# Nanobody mutations against an archaeal TrmB domain protein

The target is the transcription regulator TrmB N-terminal domain-containing protein from Archaea.

Target sequence: MANPFSKNLCSPNQIEGIDLNQLVSGVLTLNELETSILFLLFDENLSALELSKLTRKHRSTIQKALSTLMGKGLIIRRKKGLKRGYHYTYASIPKGKVKEIMIRYIDEQTKCLVERIGEEL

Starting nanobody, numbered sequentially along the chain: QVQLQESGGGLVQPGGSLRLSCAASGRISSNYYTSWFRQAPGKEREFVAVASGSRSYVFYADSVQGRFTVSRDDAKNTVYLQMNSLKPEDTAVYYCAILLLKSKDDSDLYWGQGTQVTVSA

Co-folded model of the target and the binder:
Amino acid sequence: MANPFSKNLCSPNQIEGIDLNQLVSGVLTLNELETSILFLLFDENLSALELSKLTRKHRSTIQKALSTLMGKGLIIRRKKGLKRGYHYTYASIPKGKVKEIMIRYIDEQTKCLVERIGEEL
Amino acid sequence: QVQLQESGGGLVQPGGSLRLSCAASGRISSNYYTSWFRQAPGKEREFVAVASGSRSYVFYADSVQGRFTVSRDDAKNTVYLQMNSLKPEDTAVYYCAILLLKSKDDSDLYWGQGTQVTVSA
Repeated sequence: MANPFSKNLCSPNQIEGIDLNQLVSGVLTLNELETSILFLLFDENLSALELSKLTRKHRSTIQKALSTLMGKGLIIRRKKGLKRGYHYTYASIPKGKVKEIMIRYIDEQTKCLVERIGEEL
Repeated sequence: QVQLQESGGGLVQPGGSLRLSCAASGRISSNYYTSWFRQAPGKEREFVAVASGSRSYVFYADSVQGRFTVSRDDAKNTVYLQMNSLKPEDTAVYYCAILLLKSKDDSDLYWGQGTQVTVSA
């Protein structure tokens, strides 16, 4: 497949050839920044400052994306203590759990479509 | 201290290819992240790609997915951006960045000076 696919996974005939970025962002309903952060956290625990440096987004924008990812249960926050303070680092949940969450989202979307078909026909 | 030098930019026709290099001098650990960004005149800086040096994950911006590829050669301390099927919209100054992950919650970010890519007939 030479051309990238649309990230709209509500069109089943569009799923063939979808790359991993599009699959993850589409199924989990994440924007580009949120998806990139999730991928970065698969490799290492990172702070919001490090994520801000890597993406060149303002710290507040990064914090909002992290809040979204935590609210979806995709990442966890860990407190790193310094003697006179602390900061947070973030880690993705295990990839197997991310897979389970994605499958759950697909199942929920499928159930919604099936119910609509049943109600309208 | 690490210094980065981008090279490989230039003028190319639409549909053409360029390979950008980002050569690092100085001491580099194997545990680092690489980012590529670009900035067209009059526009905000745009994320292009980010990759972990310790993992195979590379996340690409939607606008370049399938056309651009990040790689690296640790023996040469060099990161590459292979750009294929170039479009006039890819015209920009391209920047590389390397985030070195140090022990004890410390990291250093290094930027190159940029290399111009111009895509026009």

All structures and outcomes here are computed predictions, untested by experiment.

## CDR1 and CDR3 around target E50 and L54

Step 1. If S35->Q + L101->I is introduced, binding is predicted to weaken sharply, so the starting design remains the baseline. In CDR1, S35 hydrogen-bonds to the backbone of target L54, while L101 in CDR3 rests against target E44 and L46. The variant has no reliable bound model. Glutamine may be too long to replace serine, but neither mutation is tested alone.

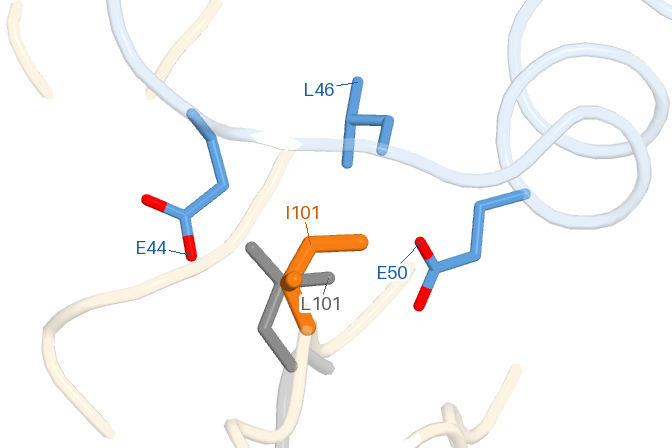
Binder L101->I, with the old side chain gray, the new one orange, and target E44, L46 and E50 blue. Dashes in these pictures mark polar contacts in a single prediction; the text follows the consensus of the predictions, so the two can differ.

Step 2. With R55->M + S107->N in place, the modelled target is engaged about as well as by the baseline, which stays. CDR2 position 55 only grazes target D43 with either side chain. In CDR3, asparagine keeps serine's hydrogen bond and packing with target E50, suggesting that either small polar residue can serve.

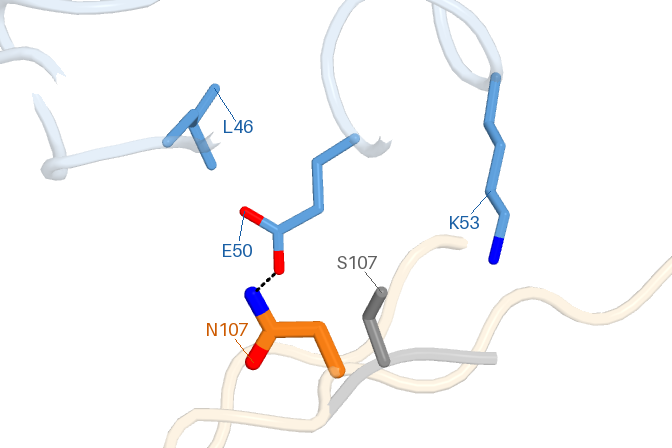
Binder S107->N with target L46, E50 and K53.

Step 3. The R55->Y + K104->Y variant is predicted to bind better and becomes the baseline. Binder K104 has no stable contact, whereas Y104 forms a backbone-to-backbone hydrogen bond with target K83. Binder Y55 finds no lasting partner. Elsewhere, the backbone of binder K102 bonds to target K80 and binder V50 reaches target L54, while binder W111 leaves target R56. Removing a positive charge may help CDR3 approach the target's lysine-bearing loop, though credit belongs to the pair.

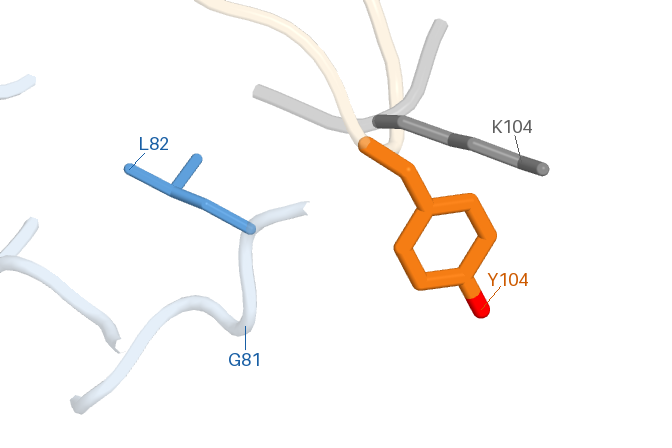
Binder K104->Y with target G81 and L82.

Step 4. If N31->D + S35->I + S107->G is introduced, predicted binding falls steeply, and the set is dropped. In the baseline, binder N31 brushes target E44, binder S35 bonds to target L54, and binder S107 bonds to target E50 and K53. The variant cannot be placed confidently. Isoleucine lacks serine's hydroxyl and aspartate may repel target E44, so either could contribute.

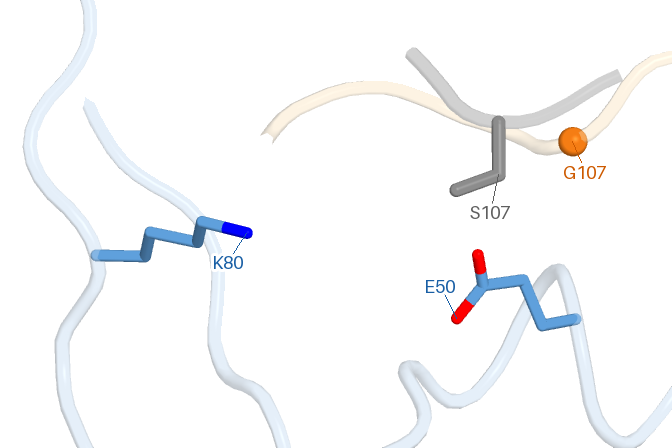
Binder S107->G with target E50 and K80.

Step 5. With N31->K + S35->L + L109->W in place, predicted engagement is far worse, and the baseline stands. The hydroxyl of binder S35 is again removed, and binder L109, which lies against target K53, gives way to a large ring. Crowding is plausible, but there is no dependable complex to confirm it.

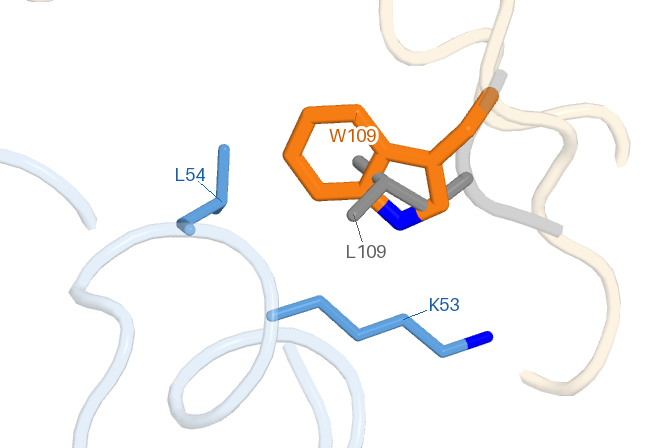
Binder L109->W with target K53 and L54.

## The core at target L40 and the loop at target K80

Step 6. The Y33->W + Y57->M + Y104->W variant is predicted to bind far worse and is discarded. Binder Y33 nestles among target L40, E44, L46 and L54, hydrogen-bonding to the backbones of L40 and E44. Binder Y57 lies against target F39, F42 and K95, and binder Y104 bonds through its backbone. No convincing pose emerges. Tryptophan at 33 is bulkier and lacks the hydroxyl, making it a likely but unproven cause.

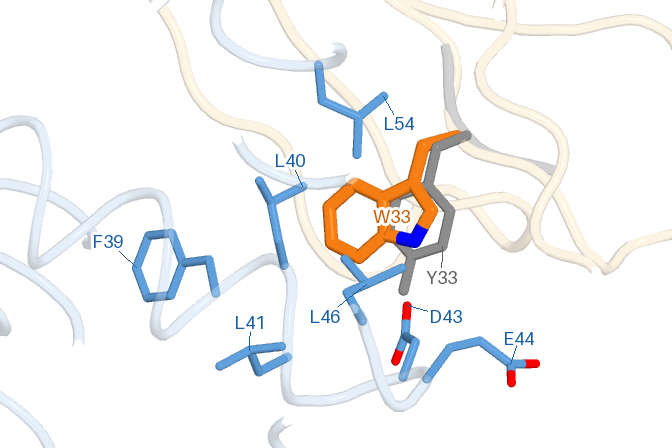
Binder Y33->W, laid onto the earlier pose, with target L40, E44, L46 and L54.

Step 7. If D105->Y + S107->A is introduced, binding is expected to weaken greatly, so the baseline is kept. The mutations remove the carboxylate that salt-bridges target K83 and the hydroxyl that bonds to target E50. Losing both may loosen CDR3, although the variant's placement is too uncertain to tell.

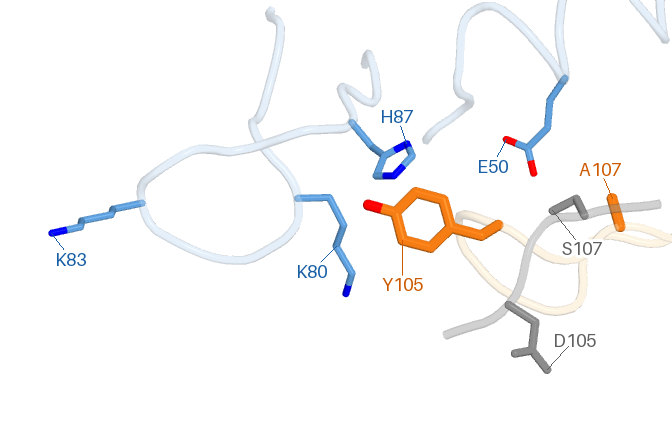
Binder D105->Y + S107->A with target E50, K80, K83 and H87.

Step 8. With V50->L + S56->H in CDR2, modelled engagement is worse, and neither is retained. Binder V50 touches target L40 and L54, but leucine keeps only L40. Binder position 56 loses its glancing contact with target D43. Binder W111 regains target R56, yet the bond from binder S35 to target L54 disappears, hinting that the larger leucine disturbs a close fit.

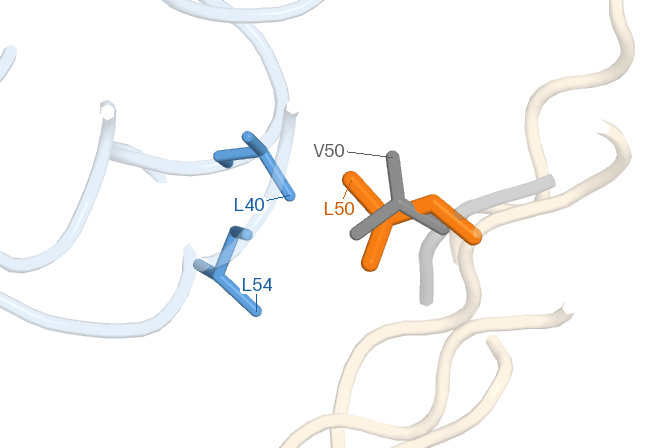
Binder V50->L with target L40 and L54.

Step 9. The L101->P + D105->E variant is predicted to bind better and is the new baseline. Proline preserves leucine's packing against target E44 and L46, and may stiffen CDR3 in a useful shape. Binder position 105 trades its salt bridge with target K83 for a backbone hydrogen bond to target K80. Binder N31 now bonds to target E44 and framework F47 meets target T55, while binder R45 moves away from the like-charged target R56. Binder Y104 loses its backbone bond. The gain cannot be assigned to one mutation.

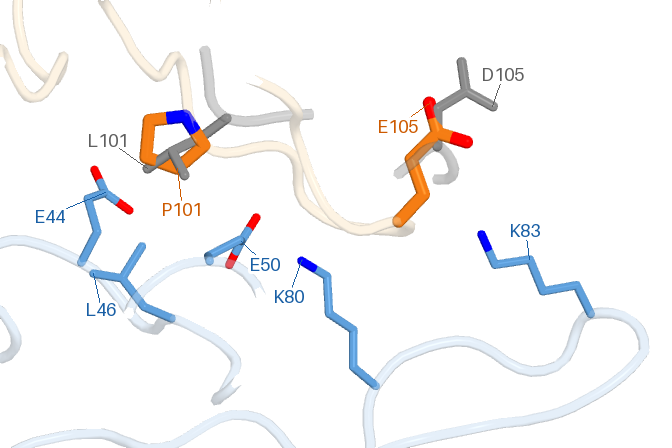
Binder L101->P + D105->E with target E44, L46, K80 and K83.

## Charged target residues from D43 to K53

Step 10. If L99->V + D108->S + L109->S is introduced, computed binding drops sharply, and the baseline holds. Binder L99 covers target E50 and L54, while binder D108 and L109 hold target K53 through a salt bridge and packing. Shorter side chains probably give up this support, though no trustworthy pose is available.

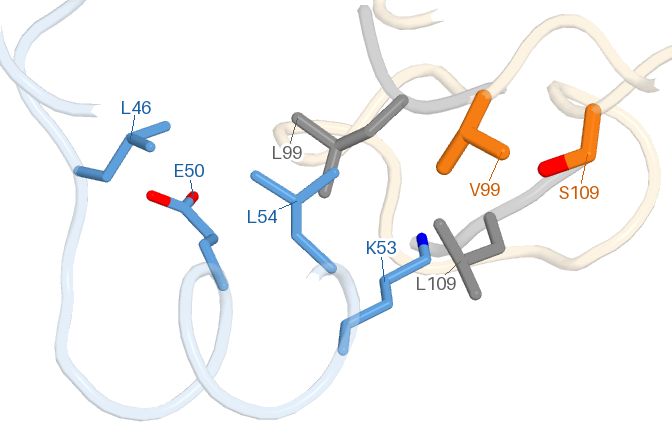
Binder L99->V + L109->S with target L46, E50, K53 and L54.

Step 11. With N31->R + S107->G in place, predicted engagement is worse, and the pair is set aside. Arginine replaces a hydrogen bond to target E44 with a salt bridge. Glycine keeps the backbone bond to target E50 and adds a bond to target K53. These contacts look favorable and do not explain the loss.

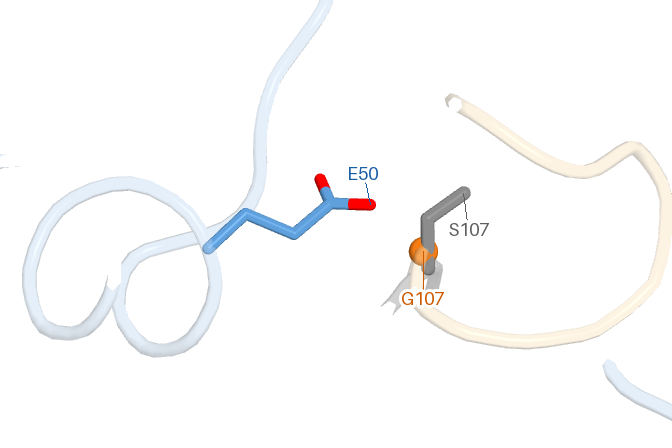
Binder S107->G with target E50.

Step 12. The S52->R + Y104->I + S107->R variant is predicted to bind far worse and is not kept. Binder position 52 exchanges its hydrogen bond with target D43 for one to the backbone of target F42. Binder I104 loses tyrosine's faint contact with target K80 and G81. Binder R107 salt-bridges target E44 and E50, but the nanobody shifts, and its N31 and Y33 lose their bonds to E44. The long arginines may gain partners at the expense of the core fit.

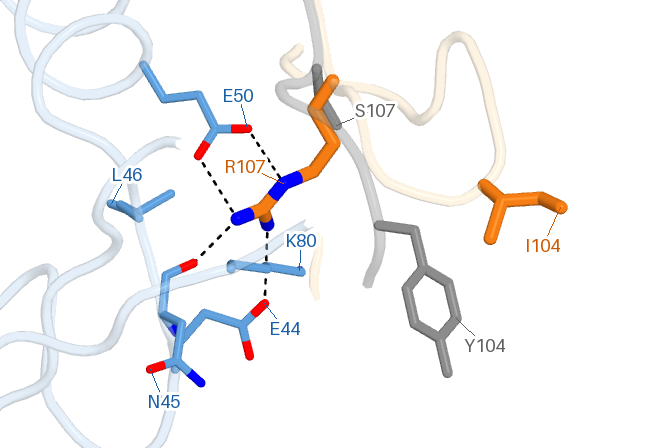
Binder S107->R + Y104->I with target E44, N45, E50 and K80.

Step 13. If Y33->L + L99->R is introduced, binding is expected to be much weaker, leaving the baseline unchanged. Leucine cannot reproduce tyrosine's hydrogen bonds to the target backbone, and arginine brings a charge to where binder L99 meets target E50 and hydrophobic L54. Either could disrupt the core, but the bound arrangement is unresolved.

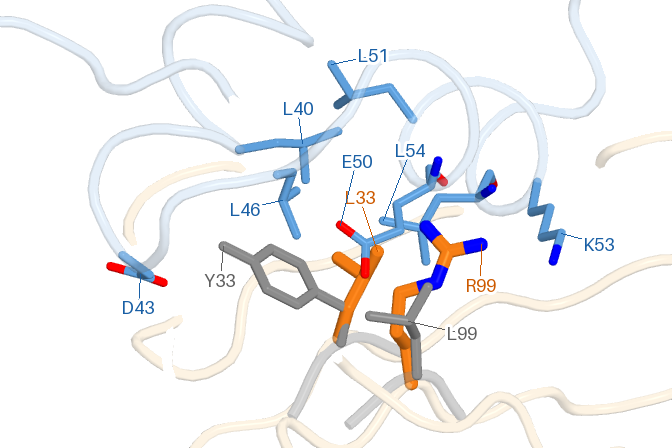
Binder Y33->L + L99->R, laid onto the earlier pose, with target L40, L46, E50 and L54.

Step 14. With N31->R + G53->P + S103->E in place, predicted engagement is better, and this becomes the baseline. Binder R31 again salt-bridges target E44. Binder P53 presses against target D43, where glycine offers a backbone hydrogen bond, and may steady CDR2. Binder position 103 still only skims the loop around target K80. Since the same salt bridge appears in step 11, it evidently does not guarantee a gain.

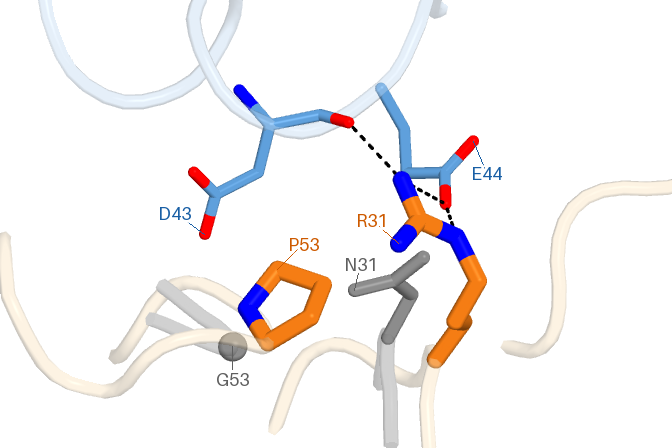
Binder N31->R + G53->P with target D43 and E44.

Step 15. The Y55->G + S107->G variant is roughly equivalent in predicted binding, so the baseline stays. Binder G55 grazes target D43, and binder G107 again adds a backbone bond to target K53. Binder E103 gains a salt bridge with target K80, but binder Y57 and D108 lose packing against target K95 and K53, respectively. Gains and losses may cancel.

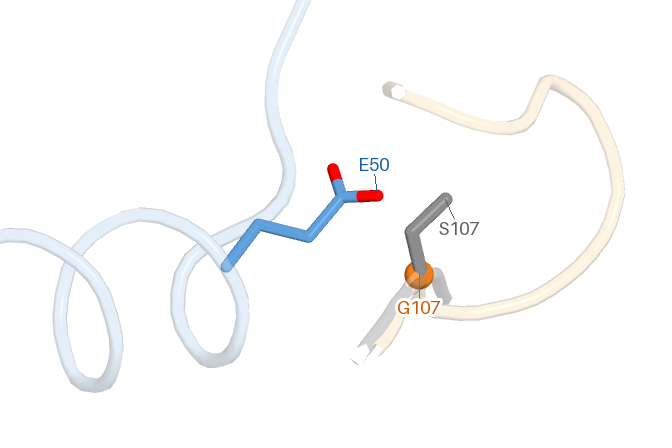
Binder S107->G beside target E50.

## CDR1 and CDR2 along the target helices

Step 16. If S35->R + S52->I + F59->M is introduced, predicted binding weakens greatly, and the set is rejected. Arginine bonds to the backbone of target K53 instead of L54. Isoleucine touches target L40 and D43 but cannot supply serine's hydrogen bond. Binder F59 spreads across target N21, S36, F39 and L40, whereas methionine hardly reaches S36. Each change plausibly contributes.

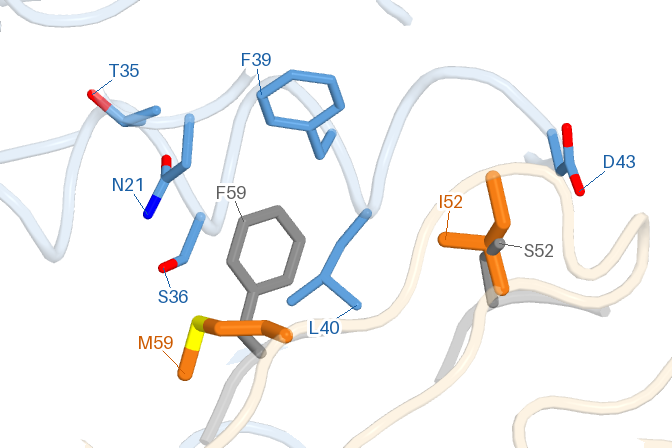
Binder F59->M + S52->I with target N21, S36, F39, L40 and D43.

## The whole interface

The best design comes from step 14 and carries N31->R + G53->P + R55->Y + L101->P + S103->E + K104->Y + D105->E. It is predicted to bind far better than the start, with a confidently modelled interface.

Final sequence: QVQLQESGGGLVQPGGSLRLSCAASGRISSRYYTSWFRQAPGKEREFVAVASPSYSYVFYADSVQGRFTVSRDDAKNTVYLQMNSLKPEDTAVYYCAILLPKEYEDSDLYWGQGTQVTVSA

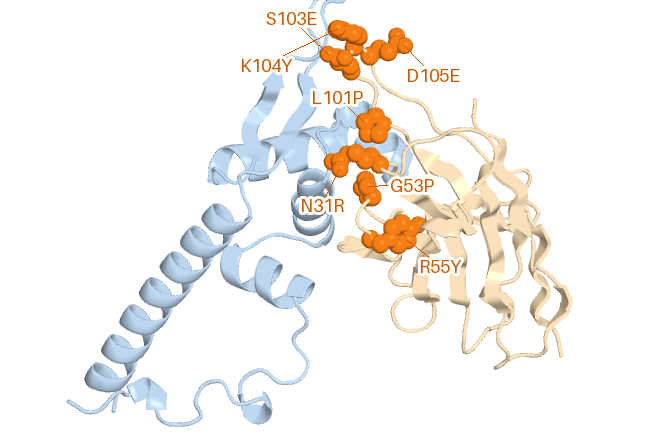
The final complex, with the target pale blue, the binder pale orange, and side chains that differ from the start as orange spheres.

The predictions favor a core of tyrosine at binder 33, valine at 50 and leucine at 99 over target L40, L46 and L54, with aromatic binder Y57 and F59 around target F39. They also favor serines at binder 35 and 52, bonding to the target L54 backbone and target D43.

Around this core, the preferred model pairs charges: binder R31 with target E44, binder E105 with target K83, and binder D108 with target K53. Prolines at binder 53 and 101 accompany predicted gains, though always alongside other mutations.

The predictions argue against enlarging binder 35, 50 or 52, replacing Y33, or trimming L99, D108 and L109 together. An added salt bridge appears to be a poor trade when the core's hydrogen bonds are disturbed.